# A nanobody against a phage glutaredoxin-domain protein

Target: MSFIVLSSSNCKWCQKAIKLLEDEGLDFQVRSVSDKPWLKTLMAQANLTTVPQVFRPDGQLVGGYEALQVYLGRH

Starting nanobody: QVQLQESGGGLVQAGGSLRLSCAASGSLLTISAMGWYRQAPGKLRELVAAITFNGEISYADSVKGRFTISRDNAKNTVYLQMNSLKAEDTAVYYCNAFILPGGRLSEYWGQGTQVTVSS

Computed backbone of the complex, before any changes:
């Protein structure tokens, strides 16, 4: 039951999203496109062209860093 | 609920070959990528190979030229042909399925199958 963060190397906003999850004490896993070129292709096919992309434990897309801030502020 | 069933592990002499299979059942969605990870005792789980629905393939450097991944999309089954096996290939091999369409991400793991390479 973890959030999933789609990320890349040298991504400032990915680091901010990860820190936000850490500060909230939430469980998460990171999947980096820098290590997984196939993941970048899948993201493009799903119209996800930027990182970070954050998913809830139930699999639903939250969005990027700003969307995560809004999501956590309401919950 | 997607379930992943691995098969084909076992004991083999160095230089030998094994073929792993992993069949996915229960998916109503196209499985975007399938692959194999492995974990040796005391080590972190590592990617071995992955293949997308469209046939794009990725390998870990340590297995390039020795392992071949393939996929039968009609059967939702992924295969790993492992040739020229070495002692360092000894690990539990886990099947992985990754589903991303529709703005939803789901990831599934098999229970693992032991591969042991003896010298």
């Amino acid at each position: 039951m973890s959030f999933i963060v789609l990320s890349s190397s040298n991504c400032k906003w990915c680091q901010k999203a990860i820190k936000l999850l850490e500060d909230e004490g939430l469980d998460f896993q990171v999947r980096s496109v820098s290590d997984k070129p196939w993941l970048k292709t899948l993201m493009a096919q799903a119209n996800l062209t930027t990182v970070p992309q954050v998913f809830r434990p139930d699999g639903q897309l939250v969005g990027g860093y700003e969307a995560l801030q809004v999501y956590l502020g309401r919950h | 609920q997607v379930q992943l069933q691995e098969s084909g592990g076992g004991l083999v002499q160095a230089g030998g070959s094994l073929r792993l299979s992993c069949a996915a059942s229960g998916s109503l969605l196209t499985i975007s990528a399938m692959g194999w990870y492995r974990q040796a005792p005391g080590k972190l789980r590592e990617l071995v190979a992955a293949i997308t629905f469209n046939g794009e393939i990725s390998y870990a450097d340590s297995v390039k030229g020795r392992f071949t991944i393939s996929r039968d999309n009609a059967k939702n089954t992924v295969y790993l042909q492992m040739n020229s096996l070495k002692a360092e290939d000894t690990a539990v091999y886990y099947c992985n399925a990754f589903i991303l369409p529709g703005g939803r991400l789901s990831e599934y793991w098999g229970q693992g199958t032991q591969v042991t390479v003896s010298s």

The target is a glutaredoxin domain-containing protein from an unclassified member of the Autographiviridae. Its site combines a helical face (Trp38, Leu39, Thr41, Leu42, Met43, Gln45, Ala46), neighboring strands (Ile4, Leu6, Arg31, Phe55) and loops (Asn47, Leu48, Asp58 to Leu61). The nanobody's CDR1 and CDR2 lie against the helical face, while CDR3 reaches from there across the strands to the loop around target Gly59.

Every structure and binding effect described here is predicted by computation, not measured. Both chains are numbered sequentially, without an antibody numbering scheme. Mutations are always in the nanobody, and each step modifies the parent sequence, meaning the best design so far.

Step 1. E56N and E107W replace two acidic residues: Glu56 rests against target Thr41, and Glu107 forms a salt bridge with target Arg31. The bottom line is poorer predicted binding, so the parent stays. The variant has no reliable docked position. Tryptophan cannot supply the salt bridge, a plausible cost, though E56N may contribute.

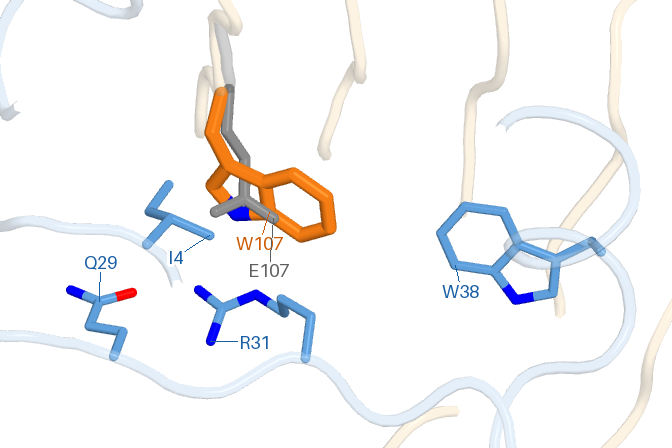
E107W on the parent's pose near target Arg31 and Trp38, with the old side chain gray, the new one orange and target residues blue. The close-ups each come from a single predicted structure, whose polar contacts are dashed; only those that persist from model to model count as bonds in the text.

Step 2. A50I enlarges a residue touching target Trp38, and G103R adds a side chain where the backbone hydrogen-bonds to target Leu61. The variant behaves in the model as a greatly improved binder and becomes the parent. Ile50 lies against Trp38, while Arg103 keeps the backbone bond and also leans on Leu61. Nanobody Glu56 shifts its packing from Thr41 to Trp38, and Leu100 leaves target Ala46. Fuller coverage of the indole ring may explain the gain, but this step cannot separate the mutations.

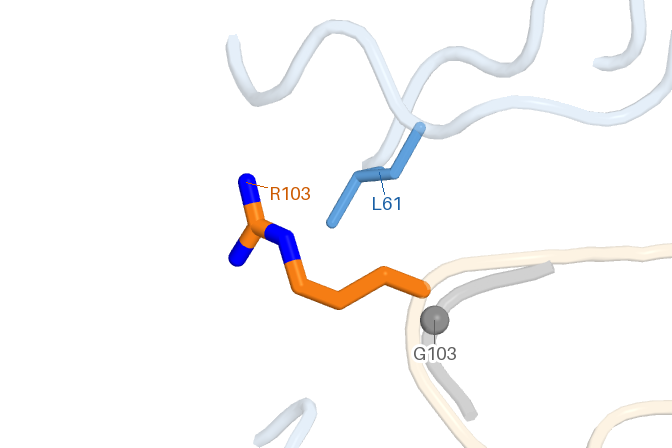
G103R beside target Leu61.

Step 3. N54Y alters a residue that grazes target Gln45, and L100I one nestled among target Leu42, Met43, Leu48 and Phe55. Predicted binding trails that of the parent by a wide margin. Tyr54 reaches Leu42 and Gln45, and nanobody Arg104 meets target Gln60, but Ile100 loses Met43. Branching closer to the backbone may suit this hydrophobic hollow poorly, despite the added contacts elsewhere.

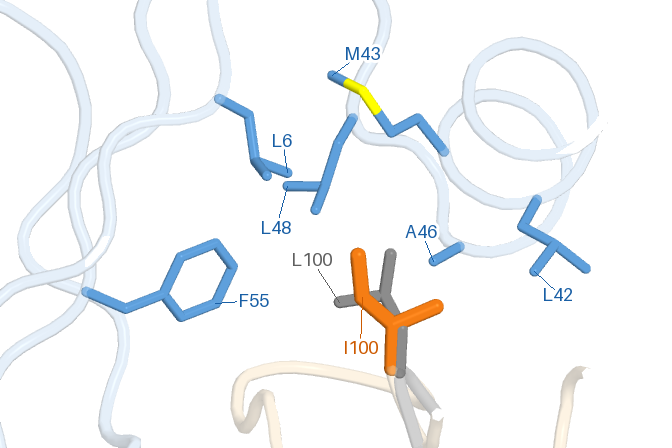
L100I among target Leu42, Met43, Leu48 and Phe55.

Step 4. G102S changes a glycine that skims target Ala46, Leu48 and Phe55. R104I removes an arginine that lies on target Gly59 and hydrogen-bonds to the Asp58 backbone. Our model estimates that the pair sharply diminishes binding. Ser102 finds no lasting partner, and Ile104 keeps only the Gly59 contact. Either the lost bond or a polar group beside a nonpolar patch could be responsible.

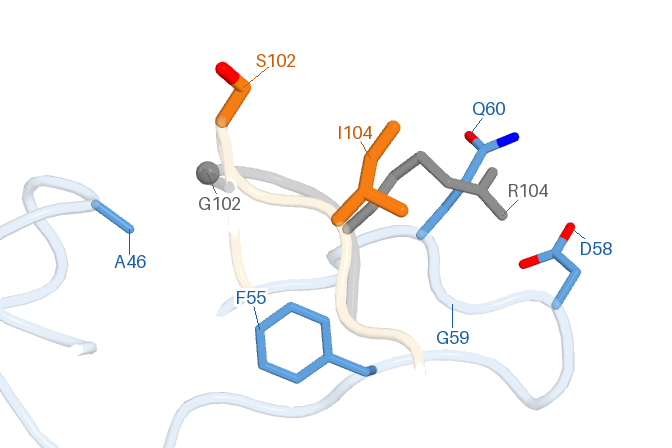
R104I and G102S with target Ala46, Asp58 and Gly59.

Step 5. T52I replaces a threonine touching target Leu42, and R104F replaces the arginine at target Asp58 and Gly59. On balance, predicted binding is about unchanged, and the parent stays. Ile52 spans target Trp38, Thr41 and Leu42, and Phe104 covers Gly59 and Gln60. Nanobody Phe53 gains Leu42 and Gln45, while Glu56 loses Trp38. The new packing may merely offset what is given up.

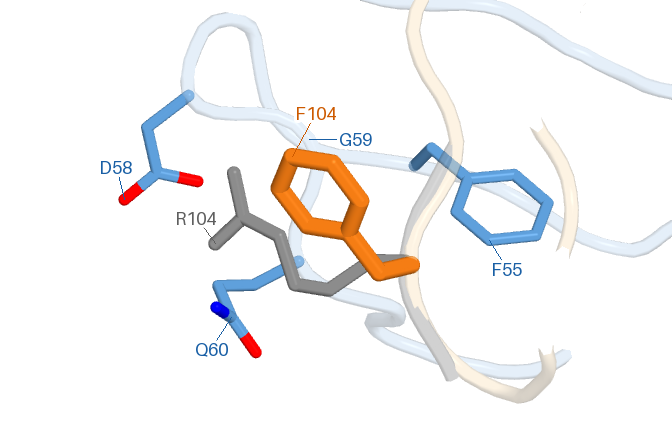
R104F beside target Asp58, Gly59 and Gln60.

Step 6. R104F again replaces the arginine bonded to target Asp58, now with S106A, at a serine with no persistent target contact. The variant behaves computationally as an improved binder, and both mutations are carried forward. Phe104 lies on Gly59, and Ala106 stays clear of the target. The Asp58 bond is evidently dispensable. A flat ring may suit the exposed backbone at glycine, but the contacts do not establish the source of the gain.

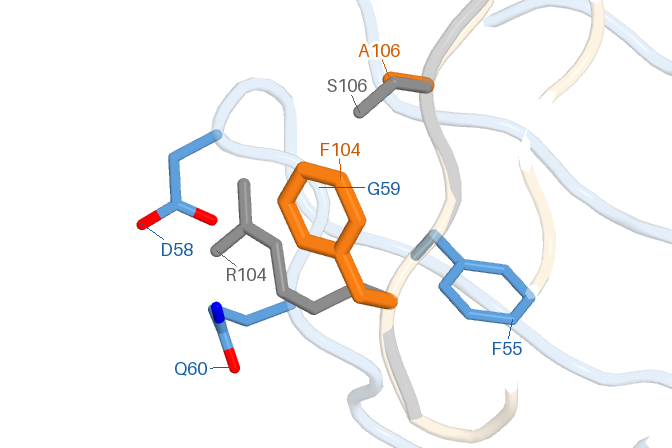
R104F and S106A with target Asp58, Gly59 and Gln60.

Step 7. T52S trims the threonine on target Leu42, and G102D charges the position near target Ala46, Leu48 and Phe55. Predicted binding falls far behind that of the parent. Neither new residue holds a contact. Serine lacks the methyl group that probably meets Leu42, and a carboxylate is likely costly beside nonpolar side chains.

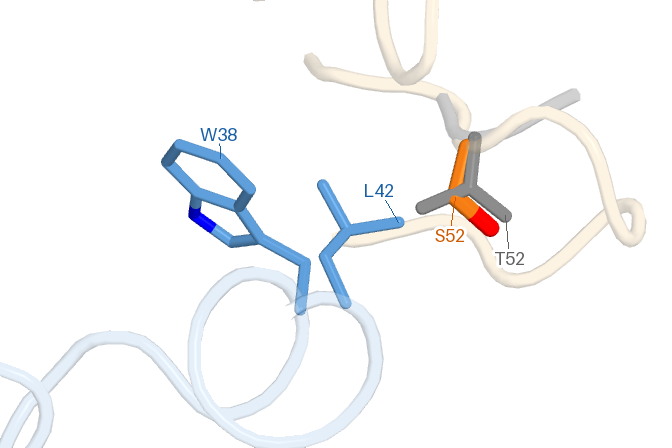
T52S near target Trp38 and Leu42.

Step 8. P101L replaces a proline that brushes target Ala46, and F104I replaces the ring on target Gly59. Our model estimates little change in binding, and the parent is retained. Leu101 has no stable partner, while Ile104 touches target Gln60 instead. Both positions seem fairly tolerant, which points toward G102S as the larger liability in step 4.

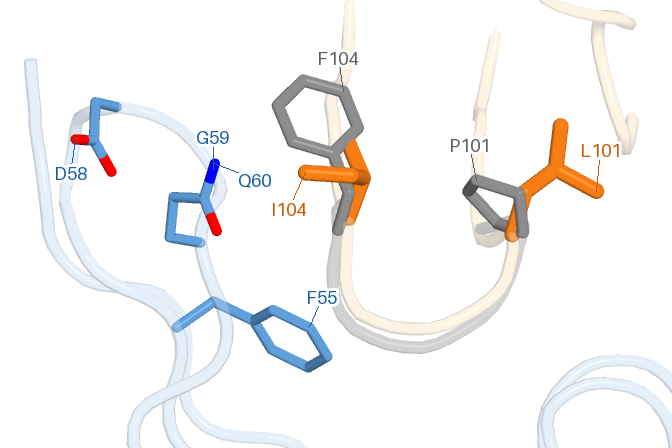
F104I and P101L with target Gly59 and Gln60.

Step 9. G102P stiffens the loop where it skims target Ala46, Leu48 and Phe55. R103G removes the side chain lying on target Leu61. The net result is improved predicted binding, making this variant the parent. Pro102 settles on Ala46, and Gly103 retains the backbone bond to Leu61. Proline may hold the loop in a suitable shape while adding a compact nonpolar contact. That the arginine can go suggests A50I mattered more in step 2.

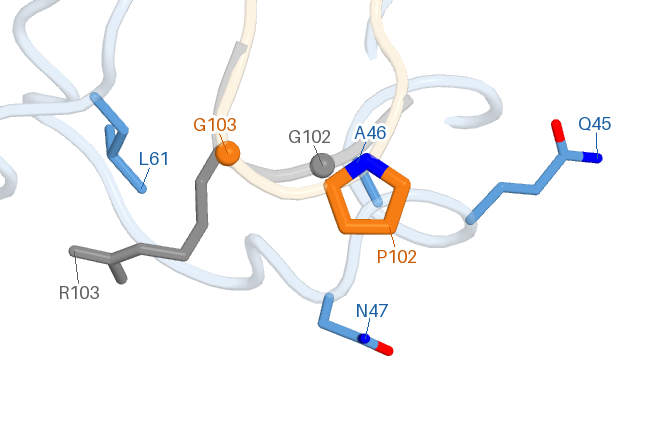
R103G and G102P with target Ala46 and Leu61.

Step 10. E56G removes a glutamate that, in this parent, touches target Trp38 and hydrogen-bonds to Thr41. F104L replaces the ring on target Gly59. The variant behaves in the model as a severely compromised binder. Leu104 still meets Gly59, but Gly56 has no lasting contact. Since position 104 accepts an aliphatic residue in step 8, losing the glutamate is the likelier cause.

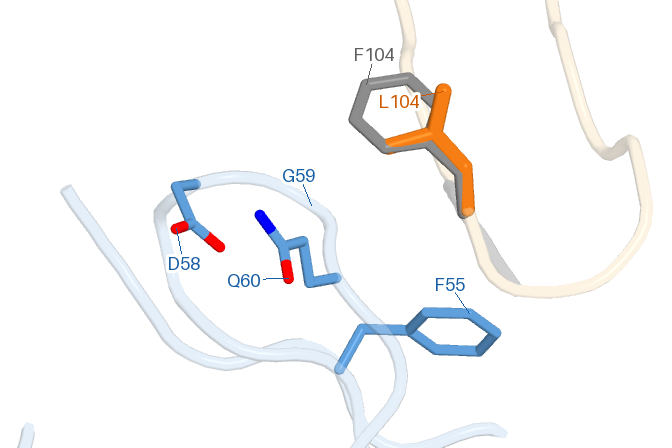
F104L beside target Gly59 and Gln60.

Step 11. P102F enlarges the residue on target Ala46. L105V shortens one that contacts target Ile4, Leu6 and Phe55 and shares a backbone hydrogen bond with Gly59. Computed binding lags far behind the parent's. Phe102 spreads over Ala46, Asn47, Leu48 and Leu61. Val105 keeps its other contacts but loses Leu6, which nanobody Leu100 now touches. The wider coverage probably cannot repay an underfilled strand surface or the loss of proline's rigidity.

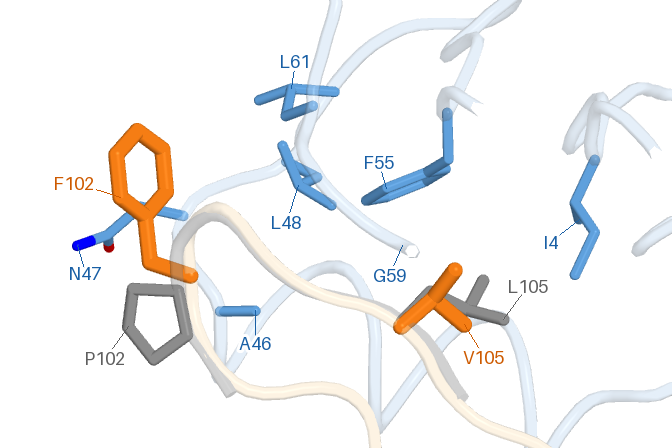
L105V and P102F with target Ile4, Ala46, Leu48 and Phe55.

Step 12. S32L and T52I enlarge two residues that both touch target Leu42. Our model estimates a steep drop in binding and cannot place the nanobody with confidence. Because T52I is tolerated in step 5, Leu32, or the two bulky groups together, may crowd Leu42.

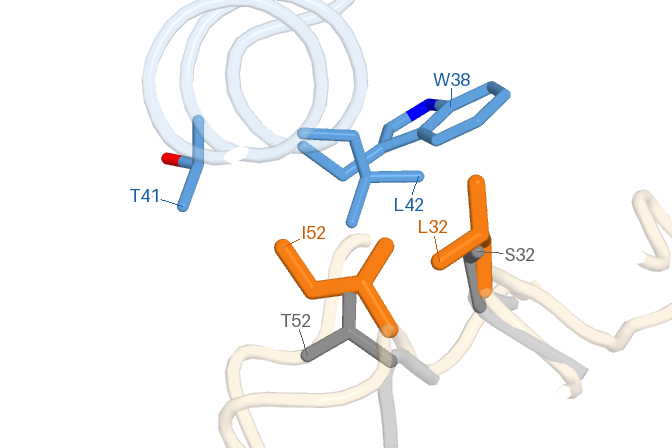
T52I and S32L on the parent's pose, with target Trp38, Thr41 and Leu42.

Step 13. A33I enlarges the alanine against target Trp38, and T52S trims the threonine against target Leu42. The upshot is much poorer predicted binding. Ile33 meets Leu42 instead of Trp38, and Ser52 again lacks a steady partner. Nanobody Glu56 loses Trp38 and Thr41, and Pro102 loses Ala46. These scattered losses suggest that the nanobody sits differently on the helix.

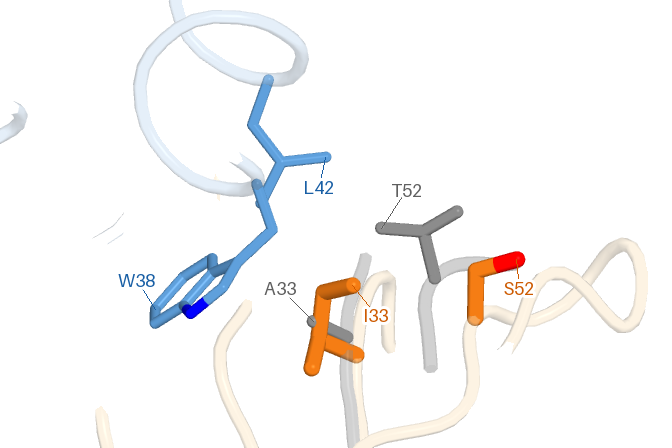
A33I and T52S near target Trp38 and Leu42.

Step 14. A33G removes the methyl group on target Trp38, and L100V shortens the leucine among target Leu42, Met43 and Phe55. The variant is predicted to be a badly compromised binder, with no dependable binding geometry. Both mutations probably leave gaps in the hydrophobic center.

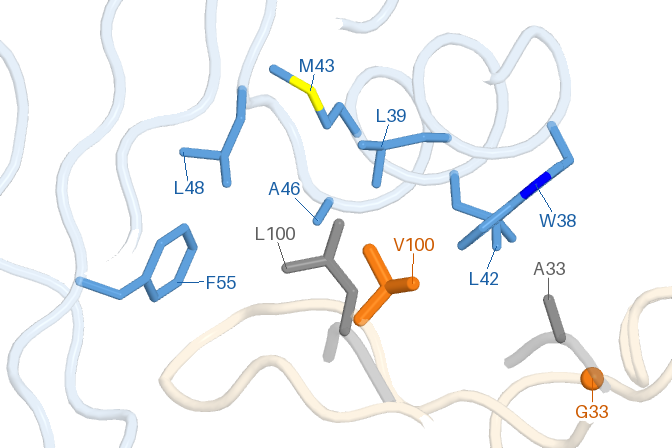
L100V and A33G with target Trp38, Leu42, Met43 and Phe55.

Step 15. S32E puts a charge where serine touches target Leu42, and N54I alters the residue grazing target Gln45. Modelled binding falls well short of the parent's. Glu32 still touches Leu42 and Ile54 remains marginal, while nanobody Pro102 loses target Ala46. The contacts explain little, although a carboxylate against leucine may be unfavorable.

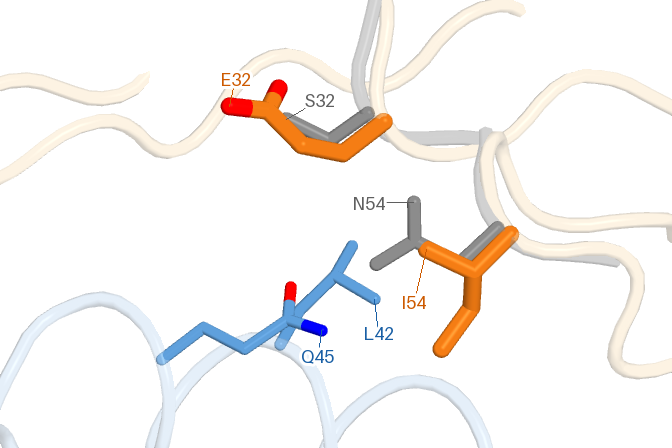
S32E and N54I beside target Leu42 and Gln45.

Step 16. S32A removes a hydroxyl beside target Leu42, and L100K replaces the leucine among target Leu42, Met43 and Phe55. Our model estimates that binding is greatly diminished, and the docking is uncertain. Burying lysine's charge in a nonpolar hollow is the more obvious suspect.

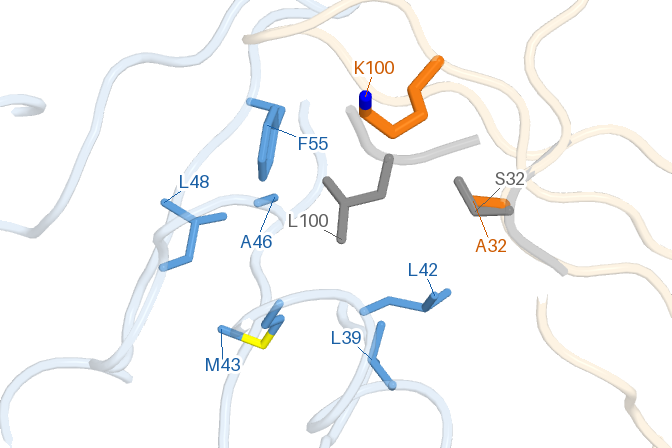
L100K and S32A on the parent's pose, with target Leu42, Met43 and Phe55.

Step 17. L100A cuts back that same leucine, and E107M replaces the glutamate paired with target Arg31. The bottom line is far poorer predicted binding, with no well-defined complex. Alanine presumably leaves the hollow empty, and methionine cannot form the salt bridge; their shares cannot be separated.

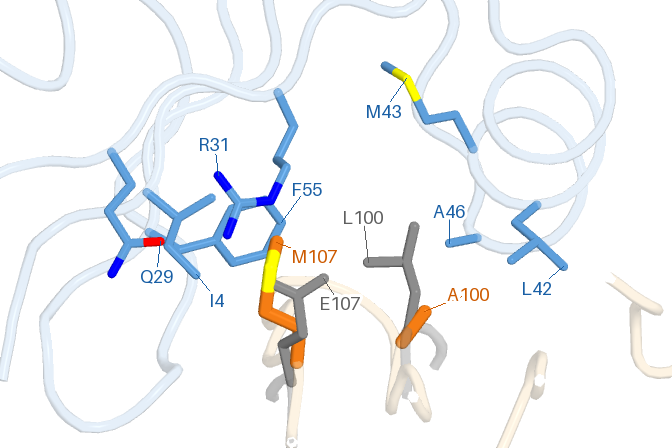
L100A and E107M on the parent's pose, with target Arg31, Leu42, Met43 and Phe55.

Step 18. T52G removes the side chain on target Leu42, and G103D changes the glycine whose backbone bonds to target Leu61. The variant behaves computationally as a much weaker binder and has no trustworthy pose. Lost packing at position 52 would agree with the serine variants. Position 103 accommodates arginine, so any penalty there probably reflects aspartate's short, charged side chain rather than size.

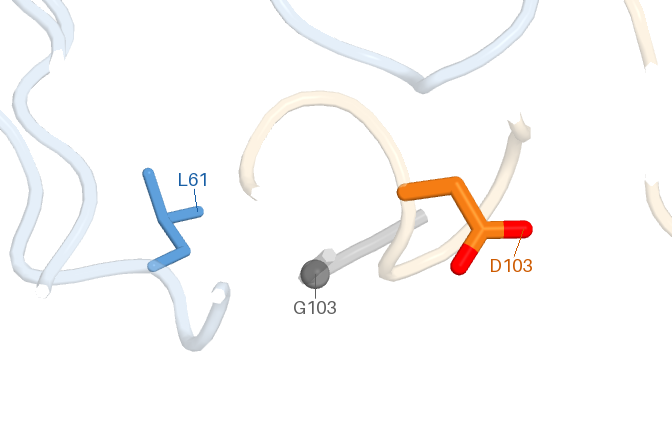
G103D on the parent's pose, beside target Leu61.

The best design is the parent established in step 9, carrying A50I, G102P, R104F and S106A. Its modelled interface is confident, and it is predicted to bind far better than the starting nanobody.

Final sequence: QVQLQESGGGLVQAGGSLRLSCAASGSLLTISAMGWYRQAPGKLRELVAIITFNGEISYADSVKGRFTISRDNAKNTVYLQMNSLKAEDTAVYYCNAFILPPGFLAEYWGQGTQVTVSS

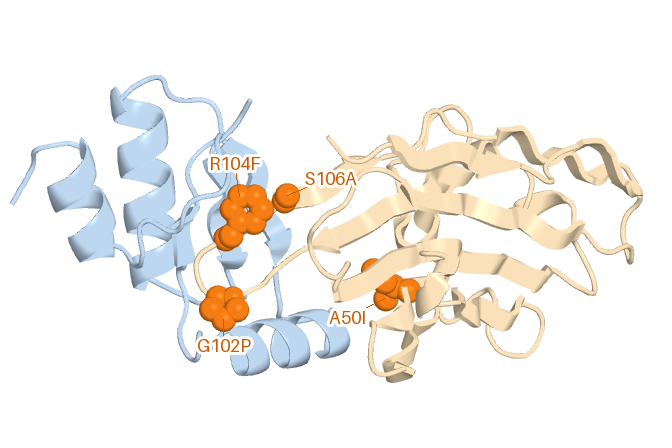
The final complex, with the target pale blue, the nanobody pale orange and side chains that differ from the start as orange spheres.

Because mutations come in pairs, preferences at single positions remain inferences. On the target's helical face, the predictions favor close, largely nonpolar packing around Trp38 and Leu42. The nanobody supplies it with small residues at 32 and 33, isoleucine at 50, a branched residue such as threonine at 52, and Phe98, which is never varied. Glu56 adds contact with Trp38 and a hydrogen bond to Thr41.

In CDR3, the predictions favor leucine at 100 against target Leu42, Met43 and Phe55, proline at 102 against Ala46, and leucine at 105 against Ile4, Leu6 and Phe55. The backbones of nanobody residues 103 and 105 bond to target Leu61 and Gly59, and Glu107 pairs with target Arg31. Positions 101 and 104 appear more permissive, with phenylalanine at 104 in the best design. The predictions argue against reshaping or shortening either leucine, removing either glutamate, trimming position 52, crowding 32 or 33, and placing polar or charged groups at 100 or 102.